# Antibody mutations against Serendipita replication factor A protein 3

The target is replication factor A protein 3 from Serendipita, possibly just one domain of it.

Target sequence: MDHKAPRVNAARMRSYLGETVRCPCKIKSINGNRAVVELADGGDIEVSISDDGNIRDKFVEIVGKVETPTTLKMFTALNLGDNIDMAAVNHTIELMHTAVMAEYWGTKP

Starting antibody Fv: VH: EVQLVESGGGLVQPGGSLRLSCAASGFTVSSVWMHWVRQAPGKGLEWVAATDALSGYITYADSVKGRFTISADTSKNTAYLQMNSLRAEDTAVYYCARGHKSHALYLAYWGQGTLVTVSS VL: DIQMTQSPSSLSASVGDRVTITCRASQSISTLLAWYQQKPGKAPKLLIYSASTLQSGVPSRFSGSRSGTDFTLTISSLQPEDFATYYCQQASSPPTFGQGTKVEIK

Computed backbone of the complex, before any changes:
């Protein structure tokens, strides 16, 4: 459900195959129903988008299903503006995935 | 130091089978994607298969789908390529490769290759 | 399937020359492109990933660029150890390689 969807970087996508995740990312390209985005750790993934016009910012958080360890099917996107410190975002993602925090938050360390 | 060592190549008749091994050291095979790429004599590179042992995800090139099976054994830190129903066009040097940290489909480290010859 | 058309198939150059190799993708792959160097009898070596990012340990005379679906590998001043075959590879699923460009000593 929405309050349980973990934030992930590219390296952690593989731990959530078939599950819903939240991906803070930078848009690199959109071409039709396909996008390439850079996640908080600098890794690229491909995103299948619904072709809604909701993406308008350089940085977004995409909520979607992990279809392969490197691909995401988008359900929705939250625009985050044009100035996001992705290193700080990545640090937070990794903190939430430490063994201690994974026990507490239900993430997969 | 990252190392990948392929073995198991050899001469086999058409319709035969062969299993290739890729012994890894300096990393855990479940921590990355493992790939097989082949190169026919005097020809270019052709990606064959990949597996992510952690998630269980597997993907194949159309040219080998149904005949080849990629797998990994994390307890032996080894990836495998089982090749069945071999054809002359499968003759190639087979490389094992490790996916890059930034994207699993970039091939960061390669083994030395092992030659498979399919001939009567 | 995404086809990668690499050109030229071969070229001759002298030490110190600027060398340019191109790849065209049959459809958009964004920046999902890698370049490899392969010397005879050896495995390929990753040079560039994400179209323009230099792999660790690769000399700075190598660079990559992208314009739409056209990708370029440039060697700014060719060295004796750069005579090899170069391959591009798109990193969308399933991966495919260009047919290679052989760089030979003039």
């Amino acid at each position: 459900m929405d309050h349980k969807a973990p934030r992930v970087n590219a390296a952690r996508m593989r731990s959530y195959l078939g599950e819903t995740v939240r991906c803070p990312c930078k848009i690199k390209s959109i071409n039709g129903n396909r996008a390439v985005v850079e996640l908080a750790d600098g890794g690229d993934i491909e995103v299948s988008i619904s072709d809604d016009g909701n993406i308008r910012d350089k940085f977004v958080e995409i909520v979607g299903k992990v279809e392969t360890p490197t691909t995401l099917k988008m359900f929705t996107a939250l625009n985050l503006g044009d100035n996001i410190d992705m290193a700080a975002v990545n640090h937070t993602i990794e903190l939430m995935h430490t063994a201690v925090m994974a026990e507490y938050w239900g993430t997969k360390p | 130091e990252v190392q990948l060592v392929e073995s198991g190549g050899g001469l086999v008749q058409p319709g035969g089978s062969l299993r290739l091994s890729c012994a890894a050291s300096g990393f855990t095979v479940s921590s990355v994607w493992m790939h097989w790429v082949r190169q026919a004599p005097g020809k270019g590179l052709e990606w064959v298969a990949a597996t992510d042992a952690l998630s269980g995800y597997i993907t194949y090139a159309d040219s080998v789908k149904g005949r080849f099976t990629i797998s990994a054994d994390t307890s032996k830190n080894t990836a495998y390529l089982q090749m069945n129903s071999l054809r002359a066009e499968d003759t190639a040097v087979y490389y094992c490769a490790r996916g890059h940290k930034s994207h699993a489909l970039y091939l960061a480290y390669w083994g030395q290759g092992t030659l498979v010859t399919v001939s009567s | 399937d995404i086809q990668m058309t690499q050109s030229p198939s071969s070229l001759s150059a002298s030490v110190g020359d600027r060398v340019t190799i191109t790849c065209r993708a049959s459809q958009s792959i964004s920046t999902l492109l890698a370049w490899y160097q392969q010397k005879p009898g050896k495995a390929p070596k990753l040079l560039i990933y994400s179209a323009s990012t230099l792999q660790s340990g690769v000399p700075s005379r190598f660079s990559g660029s992208r314009s739409g679906t056209d990708f370029t590998l440039t060697i700014s001043s060719l060295q004796p150890e750069d005579f090899a075959t170069y391959y591009c590879q798109q990193a969308s699923s399933p991966p495919t390689f260009g047919q290679g460009t052989k760089v030979e000593i003039k």

Every structure and outcome here is computed, and none has been tested experimentally. Numbering is sequential along each chain.

The heavy-chain CDR-H1 and CDR-H2 loops gather around target Arg14, in a helix, and target Pro69, in a loop. CDR-H3 reaches target Asp44 and Thr70. The light chain lies against strands bearing target Lys28, Ser29, Asn31, Val36 and Glu46. Each mutant is built on and compared with the baseline, the best design so far.

## Heavy-chain S102Y

Heavy-chain Ser102, in CDR-H3, forms a backbone-to-backbone hydrogen bond with target Asp44. With S102Y, would the binder hold the target more firmly?

Prediction: No, about as firmly as before, so the baseline stays. The tyrosine rests against target Gly43 and the bond to Asp44 is lost, while light-chain Ser28 gains a backbone hydrogen bond to target Arg34. The gains and loss may cancel.

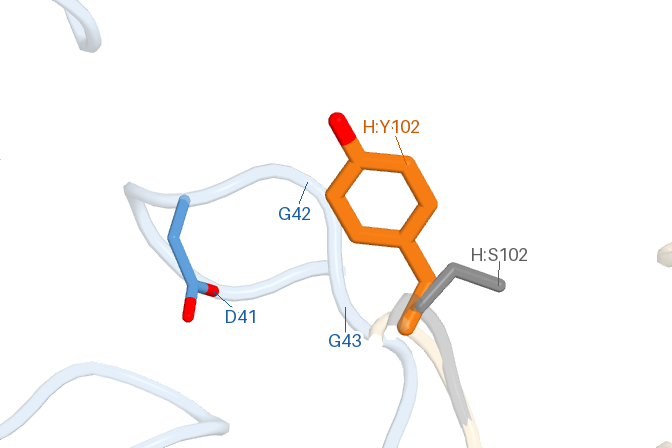
Heavy-chain S102Y near target Asp41, Gly42 and Gly43, with the old side chain gray, the new one orange and target residues blue. Throughout, dashed lines are the polar contacts of just the one model drawn; some don't hold up in repeat predictions, and the text doesn't count them.

## Heavy-chain D52W

Heavy-chain Asp52, in CDR-H2, makes a salt bridge with target Arg14 and packs against both Arg14 and Pro69. Does D52W help or hurt?

Prediction: It hurts greatly and is dropped. No reliable pose emerges. Tryptophan cannot pair with the arginine's charge and is probably too bulky here.

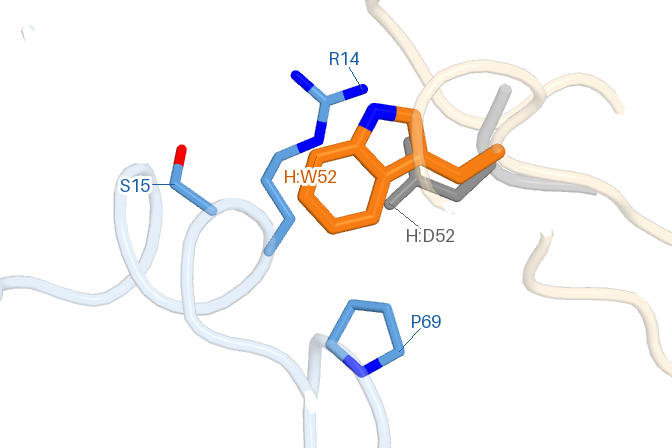
Heavy-chain D52W laid onto the earlier pose, with target Arg14, Ser15 and Pro69.

## Heavy-chain S31L

Heavy-chain Ser31, in CDR-H1, makes a backbone hydrogen bond to target Arg14. Does S31L disrupt association with the target?

Prediction: Yes, association is weakened, and serine stays. The backbone bond survives, so the contacts do not explain the loss. A larger hydrophobic side chain may suit this spot poorly.

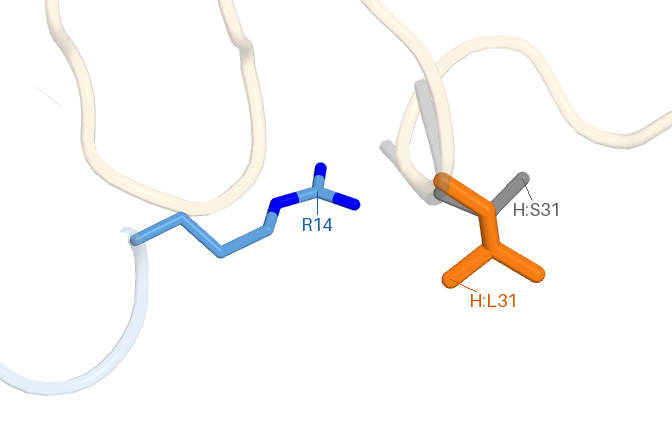
Heavy-chain S31L beside target Arg14.

## Heavy-chain S31A

Alanine removes the hydroxyl from the same heavy-chain Ser31, whose backbone bonds to target Arg14. Does the S31A mutant retain less affinity than the baseline?

Prediction: No, it retains about the same, and the baseline stands. The backbone bond again persists. The hydroxyl seems dispensable, and the leucine result suggests that small size matters more.

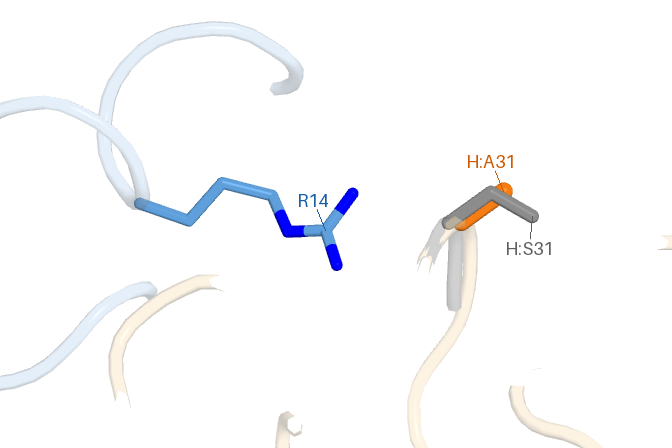
Heavy-chain S31A beside target Arg14.

## Heavy-chain Y57S

Heavy-chain Tyr57, in CDR-H2, lies against target Thr68 and Pro69. Would Y57S give the binder a firmer hold?

Prediction: No, a far weaker one, so tyrosine stays. The binder has no dependable placement. Aromatic rings pack well against proline, and serine probably offers too little surface to replace one.

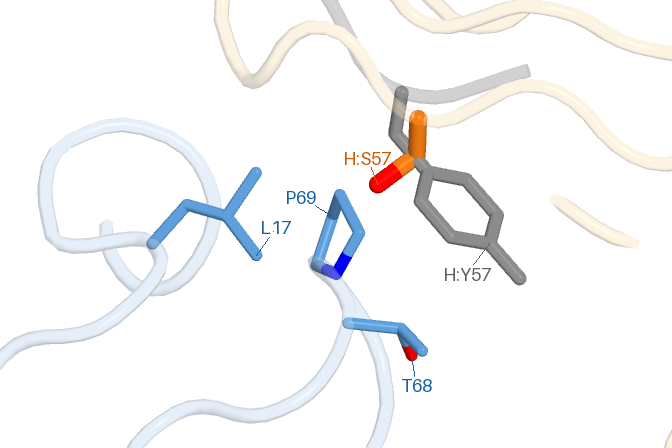
Heavy-chain Y57S laid onto the earlier pose, with target Leu17, Thr68 and Pro69.

## Heavy-chain Y57H

Histidine puts a different ring in place of heavy-chain Tyr57, which covers target Thr68 and Pro69. Does Y57H help or hurt?

Prediction: It hurts badly and is set aside. The pose is again uncertain. A smaller, more polar ring apparently cannot substitute for tyrosine's broad face.

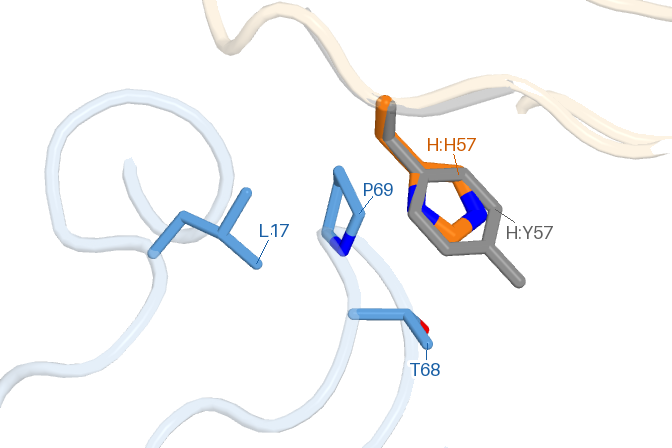
Heavy-chain Y57H with target Leu17, Thr68 and Pro69.

## Light-chain S50Y

Light-chain Ser50, in CDR-L2, hydrogen-bonds to target Lys28. Does S50Y disrupt the binder's association with the target?

Prediction: Yes, severely, and the baseline is unchanged. No trustworthy pose is found. Tyrosine also has a hydroxyl, but carries it on a large ring that may crowd the target's strands.

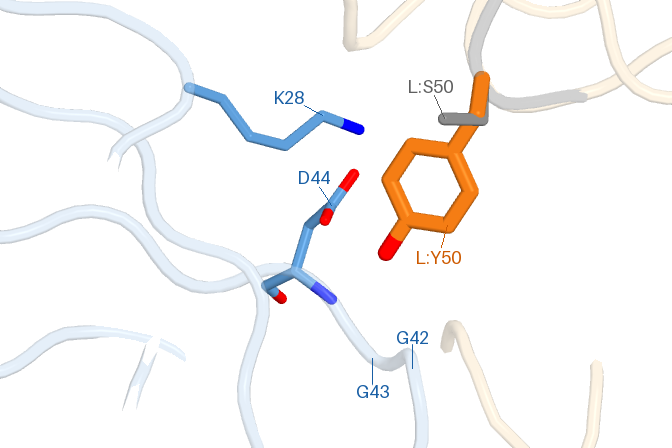
Light-chain S50Y laid onto the earlier pose, with target Lys28, Gly42, Gly43 and Asp44.

## Light-chain S92D

Light-chain Ser92, in CDR-L3, hydrogen-bonds to target Arg34 and Glu46. Does the S92D mutant retain less affinity than the baseline?

Prediction: Yes, far less, so serine remains. The complex has no well-defined arrangement. A neutral hydroxyl can serve both oppositely charged partners, whereas aspartate likely repels Glu46.

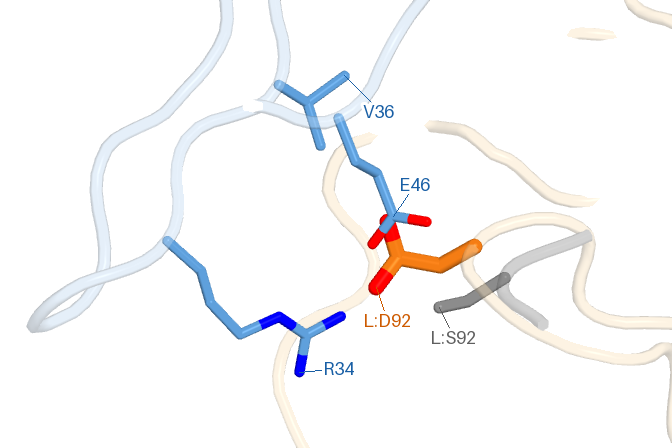
Light-chain S92D laid onto the earlier pose, with target Arg34, Val36 and Glu46.

## Heavy-chain V32A

Heavy-chain Val32, in CDR-H1, only grazes target Arg14. Carrying V32A, would the binder hold on more firmly?

Prediction: Yes, more firmly, and this mutant becomes the baseline. Alanine's contact with Arg14 is just as marginal, leaving the gain unexplained. The smaller side chain might let CDR-H1 settle more comfortably.

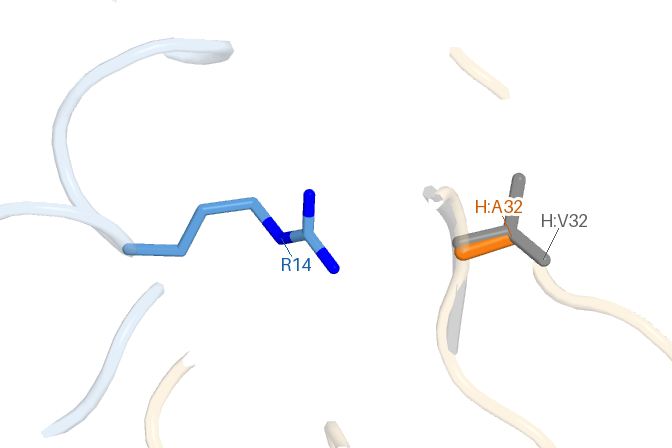
Heavy-chain V32A near target Arg14.

## Heavy-chain D52F

In the new baseline, heavy-chain Asp52 still pairs with the charge of target Arg14 and contacts Pro69. Does D52F help or hurt?

Prediction: It hurts greatly, and aspartate stays. As with tryptophan, no credible pose results. Both aromatics remove the charge and add bulk, so either change could be responsible.

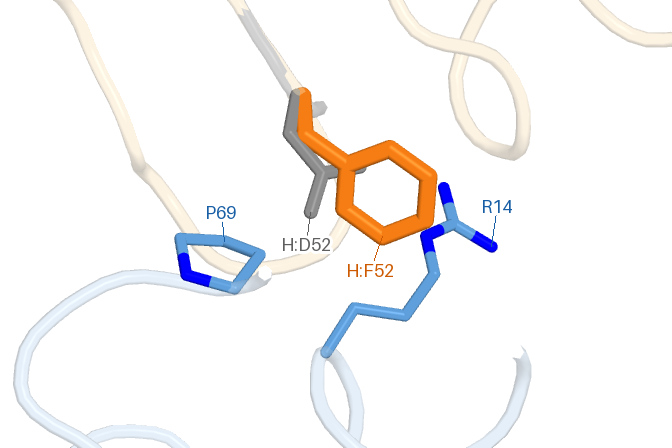
Heavy-chain D52F laid onto the earlier pose, with target Arg14 and Pro69.

## Heavy-chain A104P

Heavy-chain Ala104, in CDR-H3, makes only glancing contact with target Thr70. Does A104P disrupt association?

Prediction: No, association is promoted, and A104P joins V32A in the baseline. Proline now packs against Thr70. Its compact ring plausibly fills a small gap and may also stiffen CDR-H3.

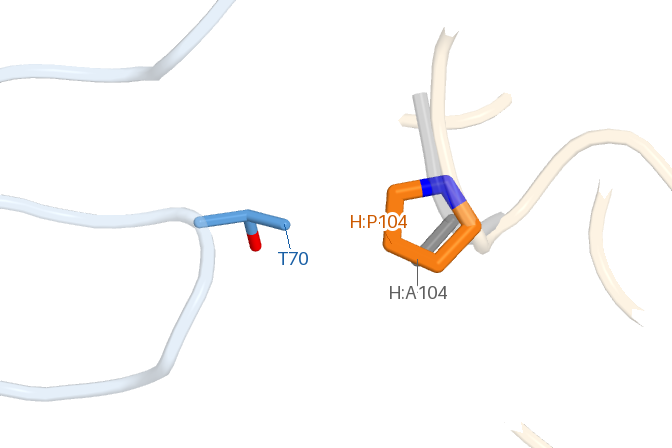
Heavy-chain A104P beside target Thr70.

## Light-chain S92A

In this baseline, light-chain Ser92 hydrogen-bonds to target Glu46 alone. Does the S92A mutant retain less affinity?

Prediction: Yes, much less, and it is discarded. Alanine scarcely reaches Glu46. Since the mutation removes only a hydroxyl, the lost hydrogen bond is the likely cause.

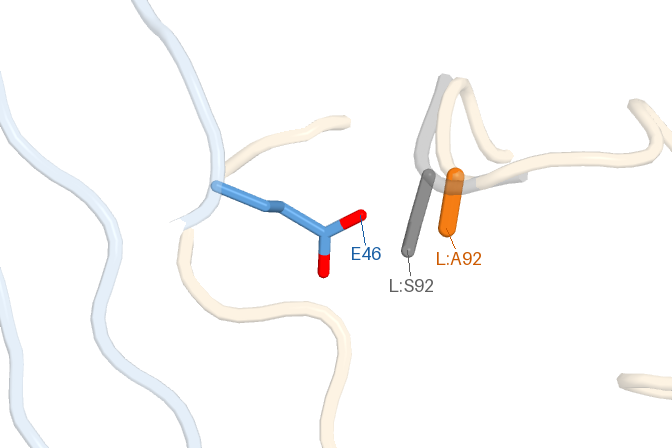
Light-chain S92A near target Glu46.

## Heavy-chain W33M

Heavy-chain Trp33, in CDR-H1, rests on target Pro69. With W33M, would the binder grip the target more firmly?

Prediction: Yes, more firmly, so W33M enters the baseline. Methionine keeps the Pro69 contact, and heavy-chain Asp52 regains packing against that proline, which had lapsed in the preceding baseline. A slimmer, flexible hydrophobic side chain may let both residues fit around it.

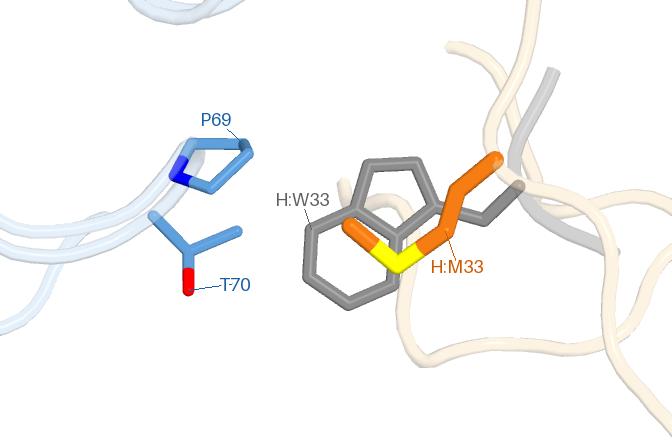
Heavy-chain W33M with target Pro69 and Thr70.

## Light-chain S92D on the updated baseline

Light-chain Ser92 still hydrogen-bonds to target Glu46, now in a binder carrying heavy-chain V32A, W33M and A104P. Does S92D help or hurt here?

Prediction: It hurts, though less than before, and serine stays. This time there is a pose to inspect: aspartate forms a salt bridge with target Arg34 but sits close to the negative Glu46. Repulsion and the lost hydrogen bond seem to outweigh the new pairing.

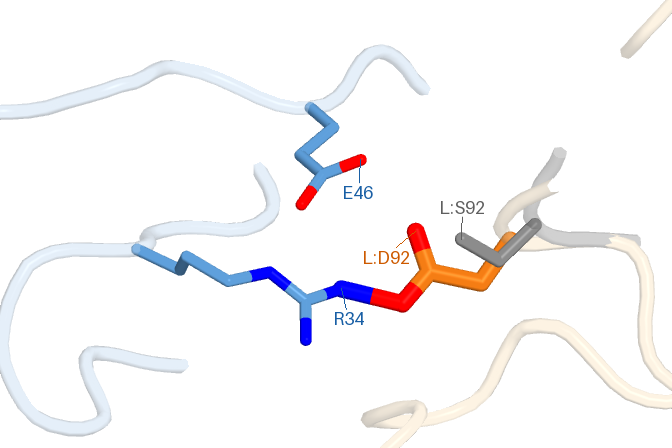
Light-chain S92D with target Arg34 and Glu46.

## Light-chain S28G

Light-chain Ser28, in CDR-L1, packs against and hydrogen-bonds to target Asn31. Does S28G disrupt association?

Prediction: No, association is essentially unaffected, and the baseline stands. Glycine makes no lasting target contact, which suggests that the Asn31 interaction contributes little.

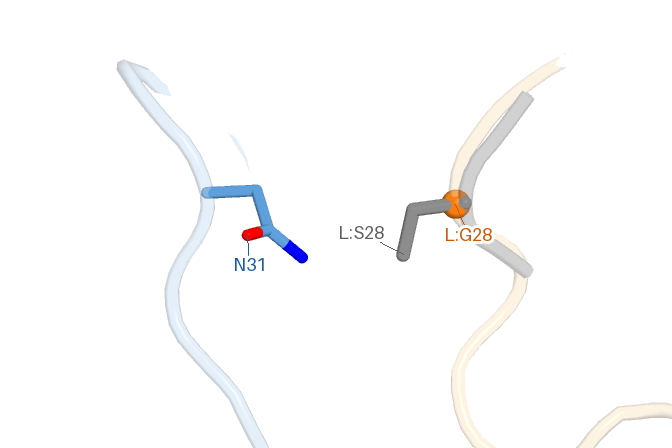
Light-chain S28G near target Asn31.

## Heavy-chain Y57N

Heavy-chain Tyr57 continues to span target Thr68 and Pro69. Does the Y57N mutant retain less affinity than the baseline?

Prediction: Yes, far less, so tyrosine is kept. Asparagine packs against Pro69 but loses Thr68. Together with serine and histidine, it points to a need for a large aromatic surface here.

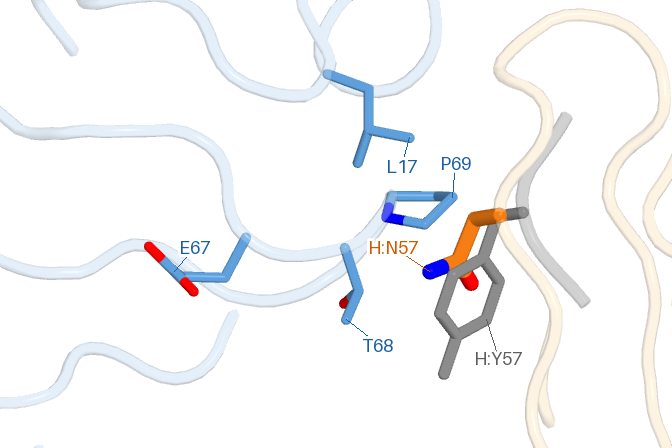
Heavy-chain Y57N with target Leu17, Glu67, Thr68 and Pro69.

## Heavy-chain P104Y

Heavy-chain Pro104 sits against target Thr70. Would P104Y make the binder hold on more firmly?

Prediction: No, less firmly, and proline stays. Tyrosine hydrogen-bonds to the backbone of target Ala11 and packs against target Arg14, Pro69 and Thr70, while light-chain Ser28 gains a backbone hydrogen bond to target Arg34. These extra contacts do not account for the decline, which may reflect crowding or the loss of proline's rigidity.

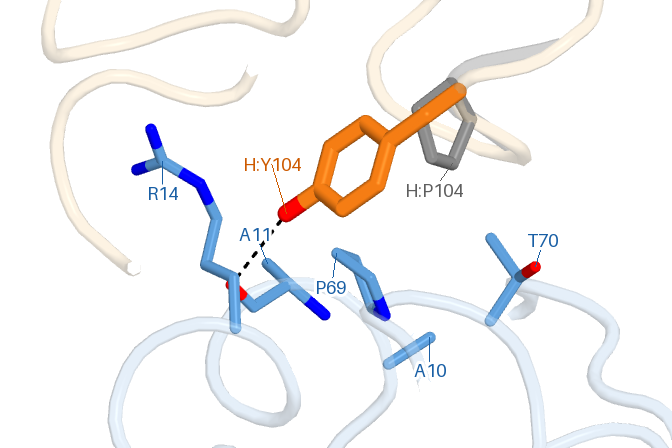
Heavy-chain P104Y with target Ala10, Ala11, Arg14, Pro69 and Thr70.

## The final design and what the target favors

The best design carries heavy-chain V32A, W33M and A104P. It is predicted to bind far better than the starting design, with a confidently modelled interface.

Final sequence: VH: EVQLVESGGGLVQPGGSLRLSCAASGFTVSSAMMHWVRQAPGKGLEWVAATDALSGYITYADSVKGRFTISADTSKNTAYLQMNSLRAEDTAVYYCARGHKSHPLYLAYWGQGTLVTVSS VL: DIQMTQSPSSLSASVGDRVTITCRASQSISTLLAWYQQKPGKAPKLLIYSASTLQSGVPSRFSGSRSGTDFTLTISSLQPEDFATYYCQQASSPPTFGQGTKVEIK

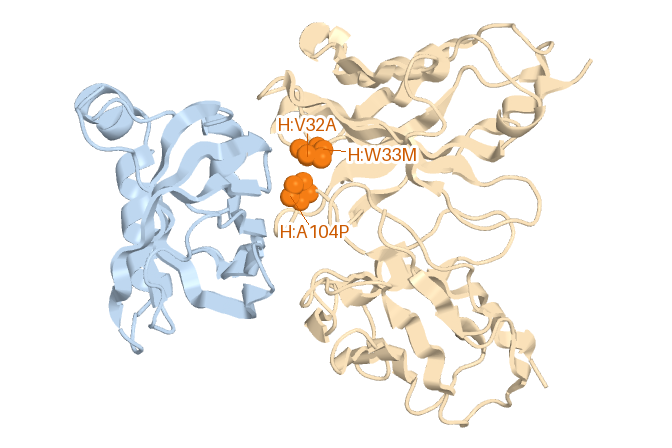
The final complex, with the target pale blue, the binder pale orange and the side chains that differ from the start as orange spheres.

Around target Arg14 and the stretch from Thr68 to Thr70, the predictions favor a compact negative charge at heavy-chain 52 and tyrosine's broad ring at heavy-chain 57. Nearby heavy-chain positions do best with modest size: serine or alanine at 31, alanine at 32, methionine at 33 and proline at 104. On the target's strands, they favor small hydroxyl side chains, with light-chain Ser92 bonding to target Glu46 and light-chain Ser50 bonding to target Lys28 at first and Asp44 in the final model. Heavy-chain 102 and light-chain 28 each tolerate the substitution tried.

The predictions argue against bulky aromatics at heavy-chain 52 and 104 or light-chain 50, leucine at heavy-chain 31, and smaller polar residues at heavy-chain 57. At light-chain 92, they disfavor both removing the hydroxyl and placing a negative charge beside target Glu46.